# Substitutions in a nanobody against succinate dehydrogenase assembly factor 2

The target is mitochondrial succinate dehydrogenase assembly factor 2 from Rhabditomorpha.

Target sequence: MRFLSRECFDYPLLVCARLLYQSKKRGILENDILIGDFGDKYVNKMDRETLKAYDTLINGDIMEWDLYYYMSGKEEPPAEIANSSAFQLLKKFVDEREFAKTKNL

Starting nanobody, numbered sequentially along its chain: QVQLQESGGGLVQPGGSLRLSCAASGDVARIRDMGWYRQSPGKQRELVATIFSGGNTFHVYSVKGRFTISRENAKNAWYLQMNSLKPEDTGVYYCHADLSSRYSSWGQGTQVTVSS

A model of the two together, with the target as the first chain:
């Protein structure tokens, strides 16, 4: 397990380490990669409110395939998820990753 | 299509303030999210702040409390108020509009230099 830097400013270091680990262990390959890479980029940059919203998002009742379809834009999420600041940031990250792949092809 | 034009960059001393503006034109009704990104020489472009269509905002922790993203719908304009500037804030700042899962638009960038 990778130790987080002390840049996890509003939360105990162990919470950020747990969320990073859980971001990479989703159970389907697509989410392991997408959510794992998102976690590597943004967990250390989140404030307390965003970390709480992220914890709820990735550890809540959403089935992994539904989460994939929501964040990839293949289905509209329910309003509760669509309005989550953590989901909005995740969706933005996934969109930007798709833009980069298109440019490199 | 959406065209974005940044303005408001410049040279400022540490502790100073700048207000960046992003004016959007074209198919502006389709803009979902607007963001400010910055790029230092030799580094990748990184997100600084974003405002989502519903009004939620996100600021990376390094700028939280110092920078504030906002929007003015009547003018199709977005702003980044940057206070308490530090040398590490130096870079080219880009405005970015997310239109869909497949389409986005970038501005040309405006230079911000924080130096004594």
């Amino acid at each position: 397990m990778r130790f987080l830097s002390r840049e996890c400013f509003d939360y105990p270091l162990l919470v950020c380490a747990r969320l990073l680990y859980q971001s990479k262990k989703r159970g389907i390959l697509e989410n392991d990669i997408l959510i794992g890479d998102f976690g590597d980029k943004y967990v250390n940059k989140m404030d307390r409110e965003t970390l709480k919203a992220y914890d709820t998002l990735i550890n809540g009742d959403i089935m992994e395939w539904d989460l994939y379809y929501y964040m990839s834009g293949k289905e509209e999420p329910p309003a509760e998820i669509a309005n989550s600041s953590a989901f909005q940031l995740l969706k933005k990250f996934v969109d930007e990753r798709e833009f980069a792949k298109t440019k490199n092809l | 299509q959406v065209q974005l034009q940044e303005s408001g960059g410049g040279l400022v001393q540490p502790g100073g303030s700048l207000r960046l503006s992003c004016a959007a034109s074209g198919d502006v009704a389709r803009i979902r999210d607007m963001g400010w990104y910055r790029q230092s020489p030799g580094k990748q472009r990184e997100l600084v702040a974003t405002i989502f269509s519903g009004g939620n905002t996100f600021h990376v922790y390094s700028v939280k409390g110092r920078f504030t993203i906002s929007r003015e719908n009547a003018k199709n304009a977005w702003y980044l108020q940057m206070n308490s500037l530090k040398p590490e804030d130096t870079g080219v700042y880009y405005c970015h509009a997310d239109l869909s899962s497949r389409y986005s638009s970038w501005g040309q960038g405006t230079q911000v230099t924080v130096s004594s």

Every structure and every effect on binding here comes from a model's prediction of the interface, not from measurement.

1. We begin with S to W at position 101, in the nanobody's CDR3, and the variant scores below the starting design. The serine hydrogen-bonds to target K91, whereas tryptophan only grazes target K91, D95, E98 and F99. It seems to give up a polar bond without finding a snug place for its ring, so we keep serine.

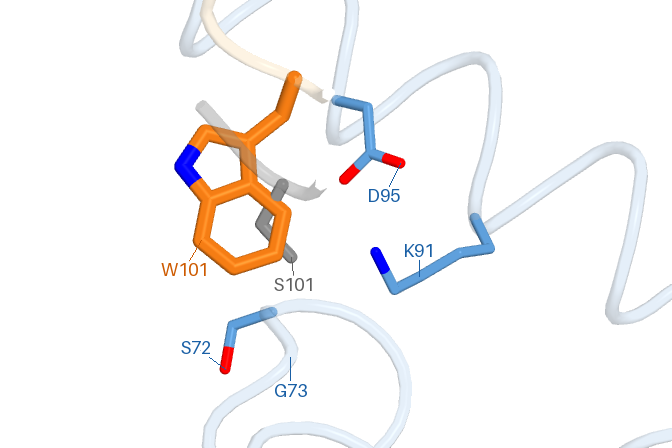
S to W at position 101, with the old side chain gray, the new one orange, and target S72, G73, K91 and D95 blue. The close-ups each come from a single predicted structure, whose polar contacts are dashed; the text follows the consensus of the predictions, so the two can differ.

2. With T to S at position 50, in CDR2, the nanobody is predicted to bind far more weakly. Threonine rests against target K92, and with serine the model cannot place the binder reliably. Only a methyl group is removed, which suggests that this binding arrangement depends on a close fit here.

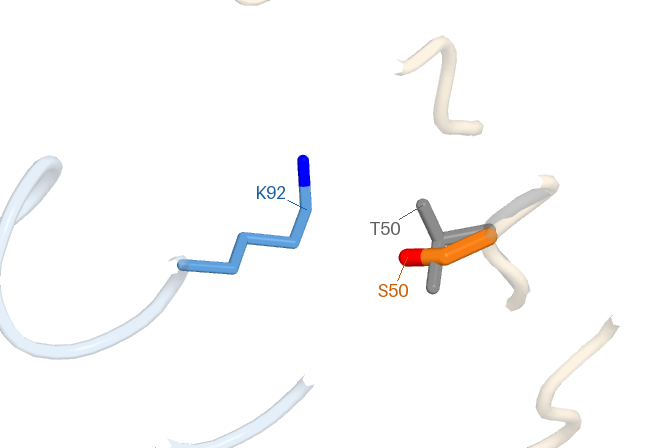
T to S at position 50, overlaid on the earlier pose beside target K92.

3. In CDR1, R to Y at position 32 scores far below the starting design. Arginine forms a salt bridge with target D95, despite lying near the positive target K91. The tyrosine variant has no dependable pose, plausibly because a neutral ring cannot replace that charge pairing.

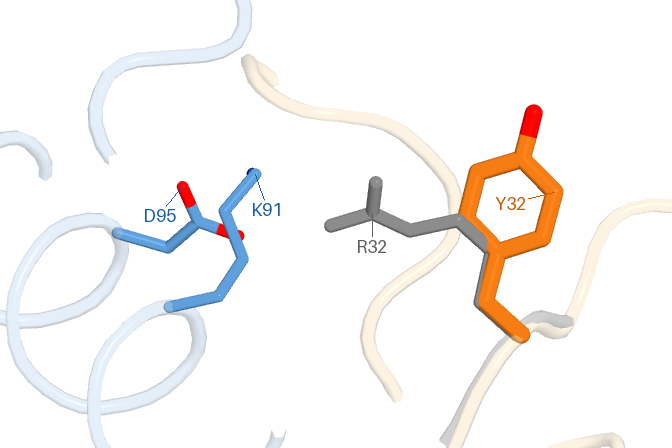
R to Y at position 32, overlaid on the earlier pose with target K91 and D95.

4. Two substitutions come together, G to N at position 54 in CDR2 and S to R at position 100 in CDR3, and the variant is predicted to bind more tightly. Glycine has no consistent partner, but asparagine's amide hydrogen-bonds to target N83 and Q88. Position 100 goes from brushing target F99 to having no lasting contact. Elsewhere, binder F58 gains target M46, while binder D98 forms a salt bridge with target K92 and now lies near target E96 instead of D95. The new hydrogen bonds are an appealing explanation, but neither substitution is tested alone. Both enter the running best.

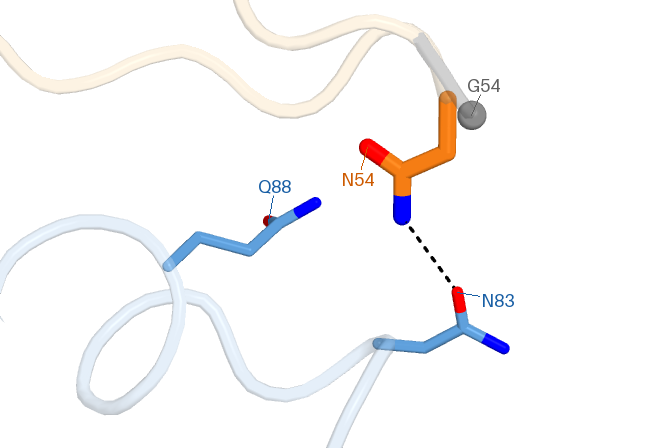
G to N at position 54, with target N83 and Q88.

5. T to D at position 50 scores about level with the running best. The binder adopts a different pose, in which aspartate touches and hydrogen-bonds to target Y42, replacing threonine's contact with target K92. One interaction may be compensating for the other, and we keep threonine.

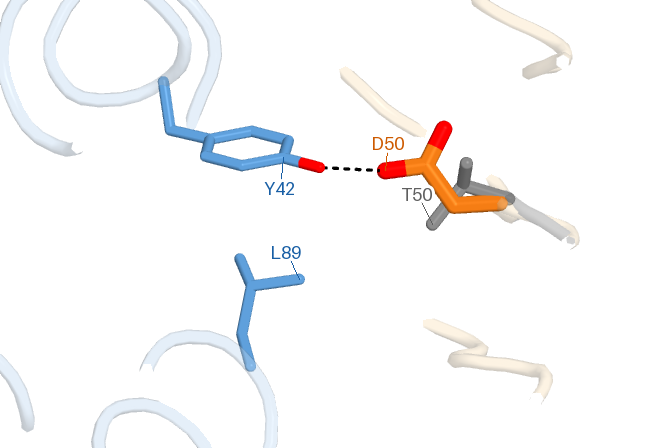
T to D at position 50, with the old binder overlaid on the new pose near target Y42 and L89.

6. Pairing N to D at position 54 with R to L at position 102, in CDR3, gives much weaker predicted binding. In the running best, N54 bonds to target N83 and Q88, and R102 lies against target F99. The variant cannot be placed with confidence. Aspartate lacks the amide's hydrogen-bond donor and leucine lacks arginine's charge and reach, so either or both could be responsible.

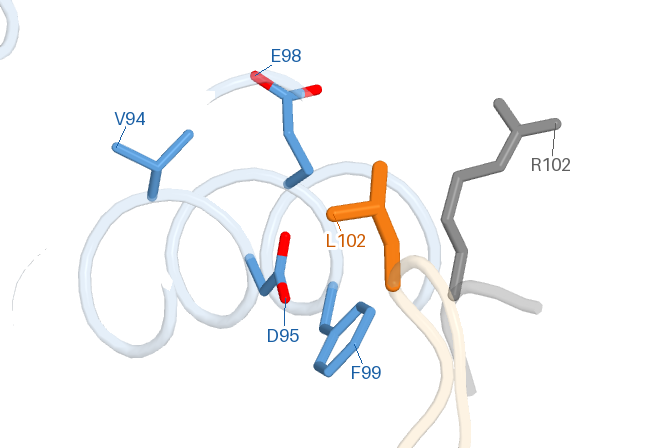
R to L at position 102, overlaid on the earlier pose with target V94, D95, E98 and F99.

7. Back in CDR2, F to I at position 58 scores far below the running best. The phenyl ring nestles against target M46, T50 and L89. Isoleucine keeps L89 and picks up target S85 but loses the other two, and binder R102 leaves target F99. Since both side chains are hydrophobic, the ring's size and shape probably matter.

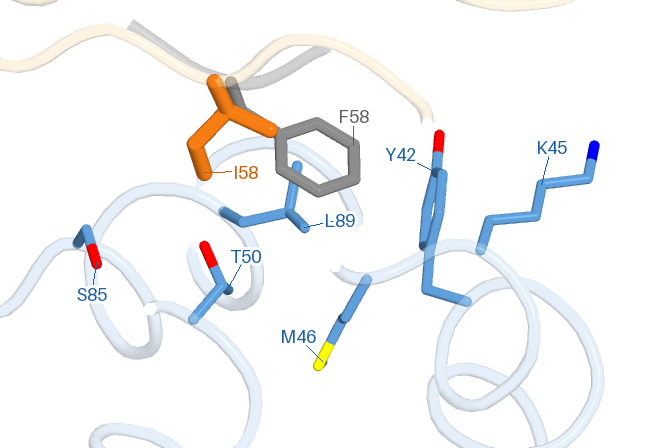
F to I at position 58, with target residues including M46, T50, S85 and L89.

8. The variant with S to I at position 104, in CDR3, scores above the running best. Serine touches target F99, while isoleucine covers both F99 and target E96, and its larger nonpolar surface likely suits the aromatic ring. Binder H96 also gains hydrogen bonds to target K92 and E96, and binder L47 reaches K92, although binder R102 loses F99. We carry I104 forward.

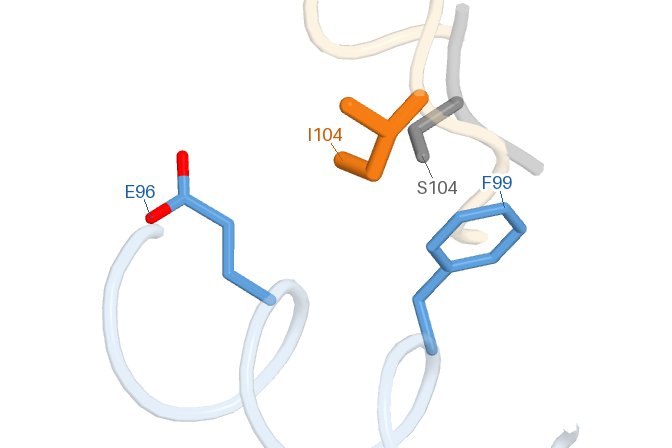
S to I at position 104, beside target E96 and F99.

9. R to G at position 102 is predicted to make binding far weaker. In the running best, this arginine now hydrogen-bonds to the backbone of target S72, lies along target D95 and E98, and forms a salt bridge with D95, though target K91 is close. Glycine has no side chain to do any of this and may also loosen the loop. No reliable pose emerges.

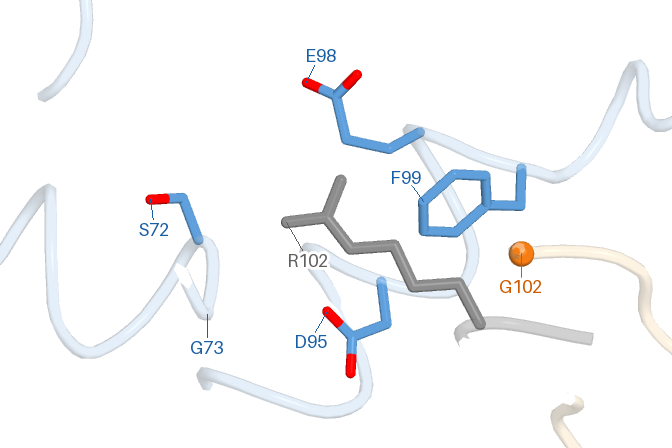
R to G at position 102, with target S72, G73, D95, E98 and F99.

10. Together, F to I at position 52 in CDR2 and D to N at position 98 in CDR3 score far below the running best. Binder F52 spans target Q88, L89 and K92, while binder D98 pairs with K92 and presses against the like-charged target E96. With the ring and the charge both gone, the binder's placement is uncertain, and we cannot separate the two effects.

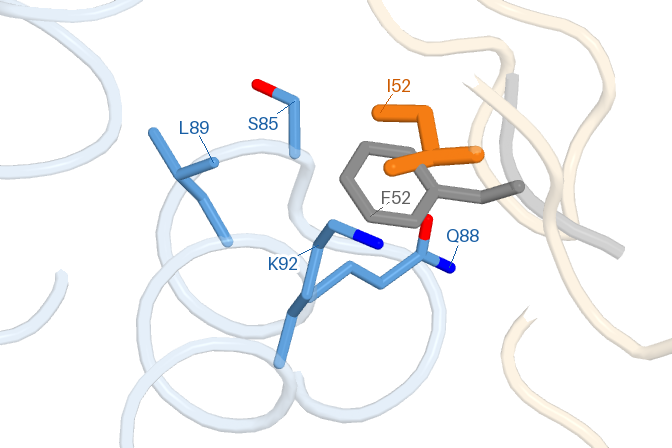
F to I at position 52, with target S85, Q88, L89 and K92.

11. With T to L at position 50, the nanobody is predicted to bind much more weakly. Leucine touches target K92 just as threonine does, but binder L47, F58 and K64 lose their packing against target K92, M46 and D47, respectively. The extra bulk may be nudging the neighboring surfaces apart.

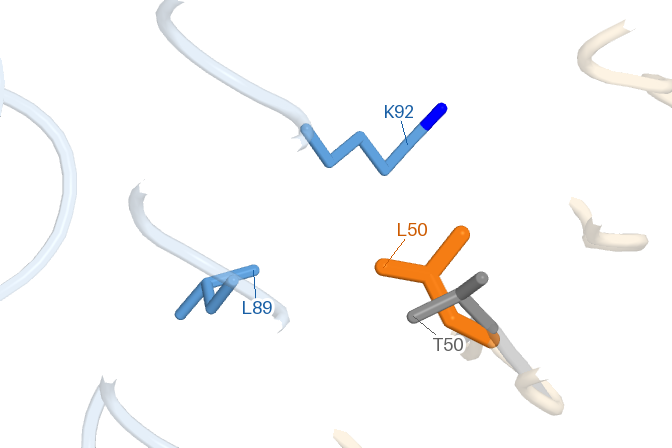
T to L at position 50, beside target L89 and K92.

12. F to D at position 58 scores far below the running best. A short, charged group replaces the ring that covers target M46, T50 and L89, and the model finds no convincing arrangement. Burying a carboxylate against this largely nonpolar patch is probably costly.

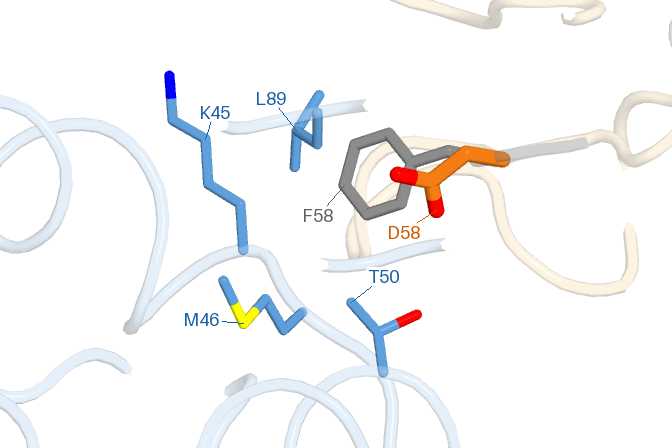
F to D at position 58, overlaid on the earlier pose with target K45, M46, T50 and L89.

13. R to K at position 102 leaves predicted binding about unchanged. Lysine retains the backbone hydrogen bond to target S72 and the contact with target D95, and is still near target K91. It loses the D95 salt bridge and the contact with target E98, so a long, positive side chain that reaches S72 may be enough. The running best keeps arginine.

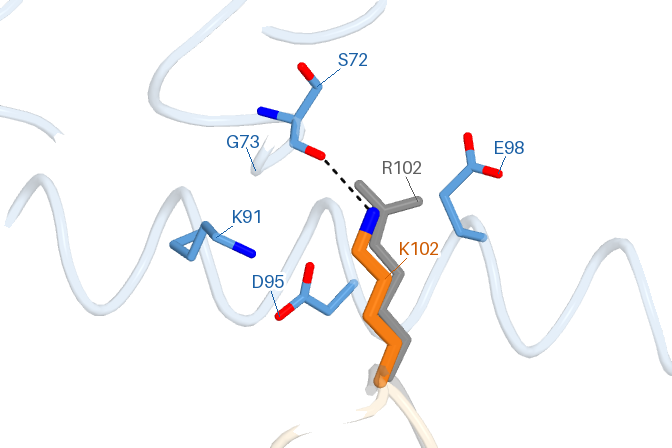
R to K at position 102, with target S72, G73, K91, D95 and E98.

14. For D to L at position 98, the prediction is tighter binding. Aspartate has a salt bridge with target K92 but sits against the negative target E96. Leucine instead leans on target K92 and D95, and binder Y37 gains a hydrogen bond to K92. Relief from repulsion, together with packing along the carbon portions of these side chains, apparently outweighs the lost bridge. L98 joins the running best.

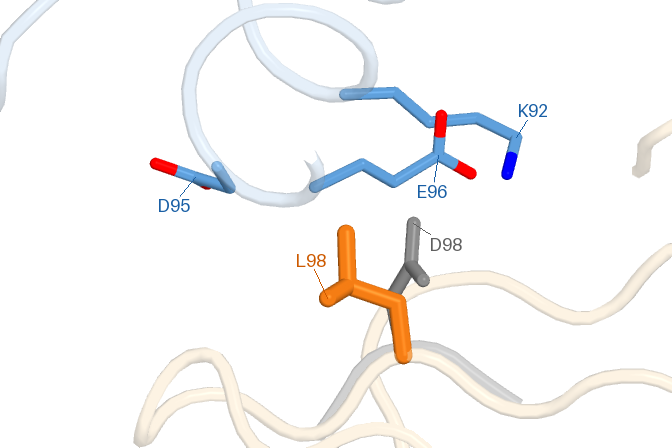
D to L at position 98, with target K92, D95 and E96.

15. The variant carrying F to A at position 58 scores far below the running best. Alanine's methyl group is presumably too small to span target M46, T50 and L89 as the ring does, and no trustworthy pose results. Like isoleucine and aspartate, it points to a need for a broad hydrophobic surface here.

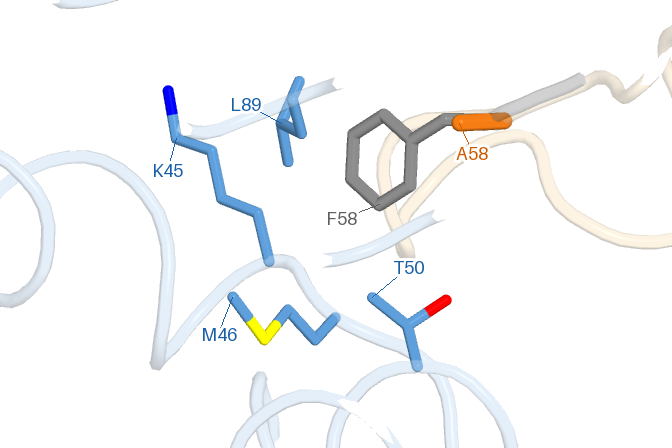
F to A at position 58, overlaid on the earlier pose with target K45, M46, T50 and L89.

16. With L to K at position 98, predicted binding is far weaker. Lysine forms a salt bridge with target D95, but gives up leucine's contact with target K92 and brings positive charge near target K91. Binder R32 loses its own bridge to D95 and is no longer near K91, and binder Y37 trades its K92 hydrogen bond for simple packing. The lysine may be displacing R32 from a shared partner.

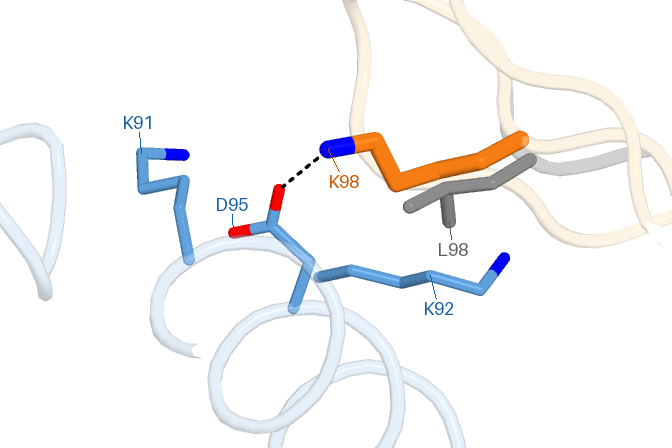
L to K at position 98, with target K91, K92 and D95.

17. Combining F to L at position 52 with N to Y at position 54 scores below the running best. Leucine touches the same target residues as phenylalanine: Q88, L89 and K92. Tyrosine lies against target A82, N83 and Q88 without asparagine's hydrogen bonds, and binder N56 gains contact with target S85. The cost could come from the missing bonds, the smaller side chain at 52, or both.

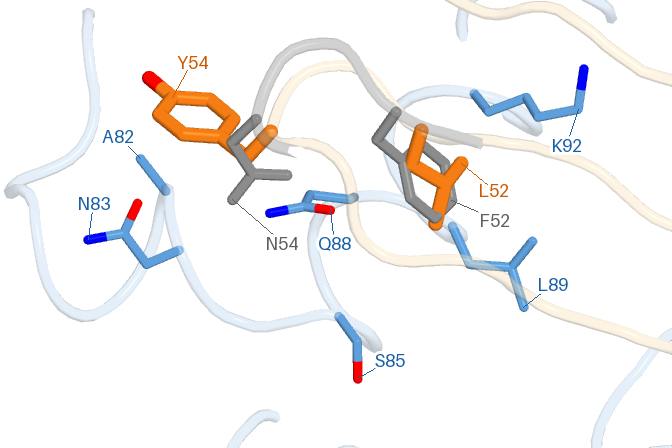
F to L at position 52 and N to Y at position 54, with target A82, N83, S85, Q88, L89 and K92.

The best design overall is variant 14, which carries G to N at position 54, D to L at position 98, S to R at position 100 and S to I at position 104. It scores far above the starting design, and its interface is predicted with confidence.

Final sequence: QVQLQESGGGLVQPGGSLRLSCAASGDVARIRDMGWYRQSPGKQRELVATIFSNGNTFHVYSVKGRFTISRENAKNAWYLQMNSLKPEDTGVYYCHALLRSRYISWGQGTQVTVSS

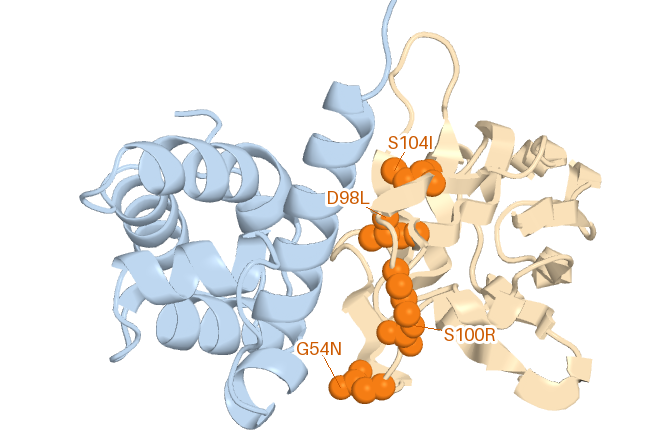
The final complex, with the target pale blue, the binder pale orange and the side chains that differ from the start as orange spheres.

So what does this target want from a binder? In CDR2, the predictions favor phenylalanine at 58 over target M46, T50 and L89, and a compact threonine at 50 against target K92. They also support F52 and a hydrogen-bonding N54, though only through paired substitutions. In CDR3, they favor leucine at 98, beside target K92 and D95, and isoleucine at 104, against target E96 and F99. Long, positive side chains suit two sites: arginine at 32 for target D95, and arginine or lysine at 102 for target S72 and D95. Framework residues Y37, E46, L47, V60, Y61 and K64 also contact the target, but no variant tests them.

The predictions argue against losing the ring at 58, putting serine or leucine at 50, placing tryptophan at 101, or removing the positive side chains at 32 and 102. They also disfavor either charge at 98 relative to leucine: where the target's acidic and basic residues sit side by side, a salt bridge can come with a repulsive neighbor, and nonpolar packing can score better.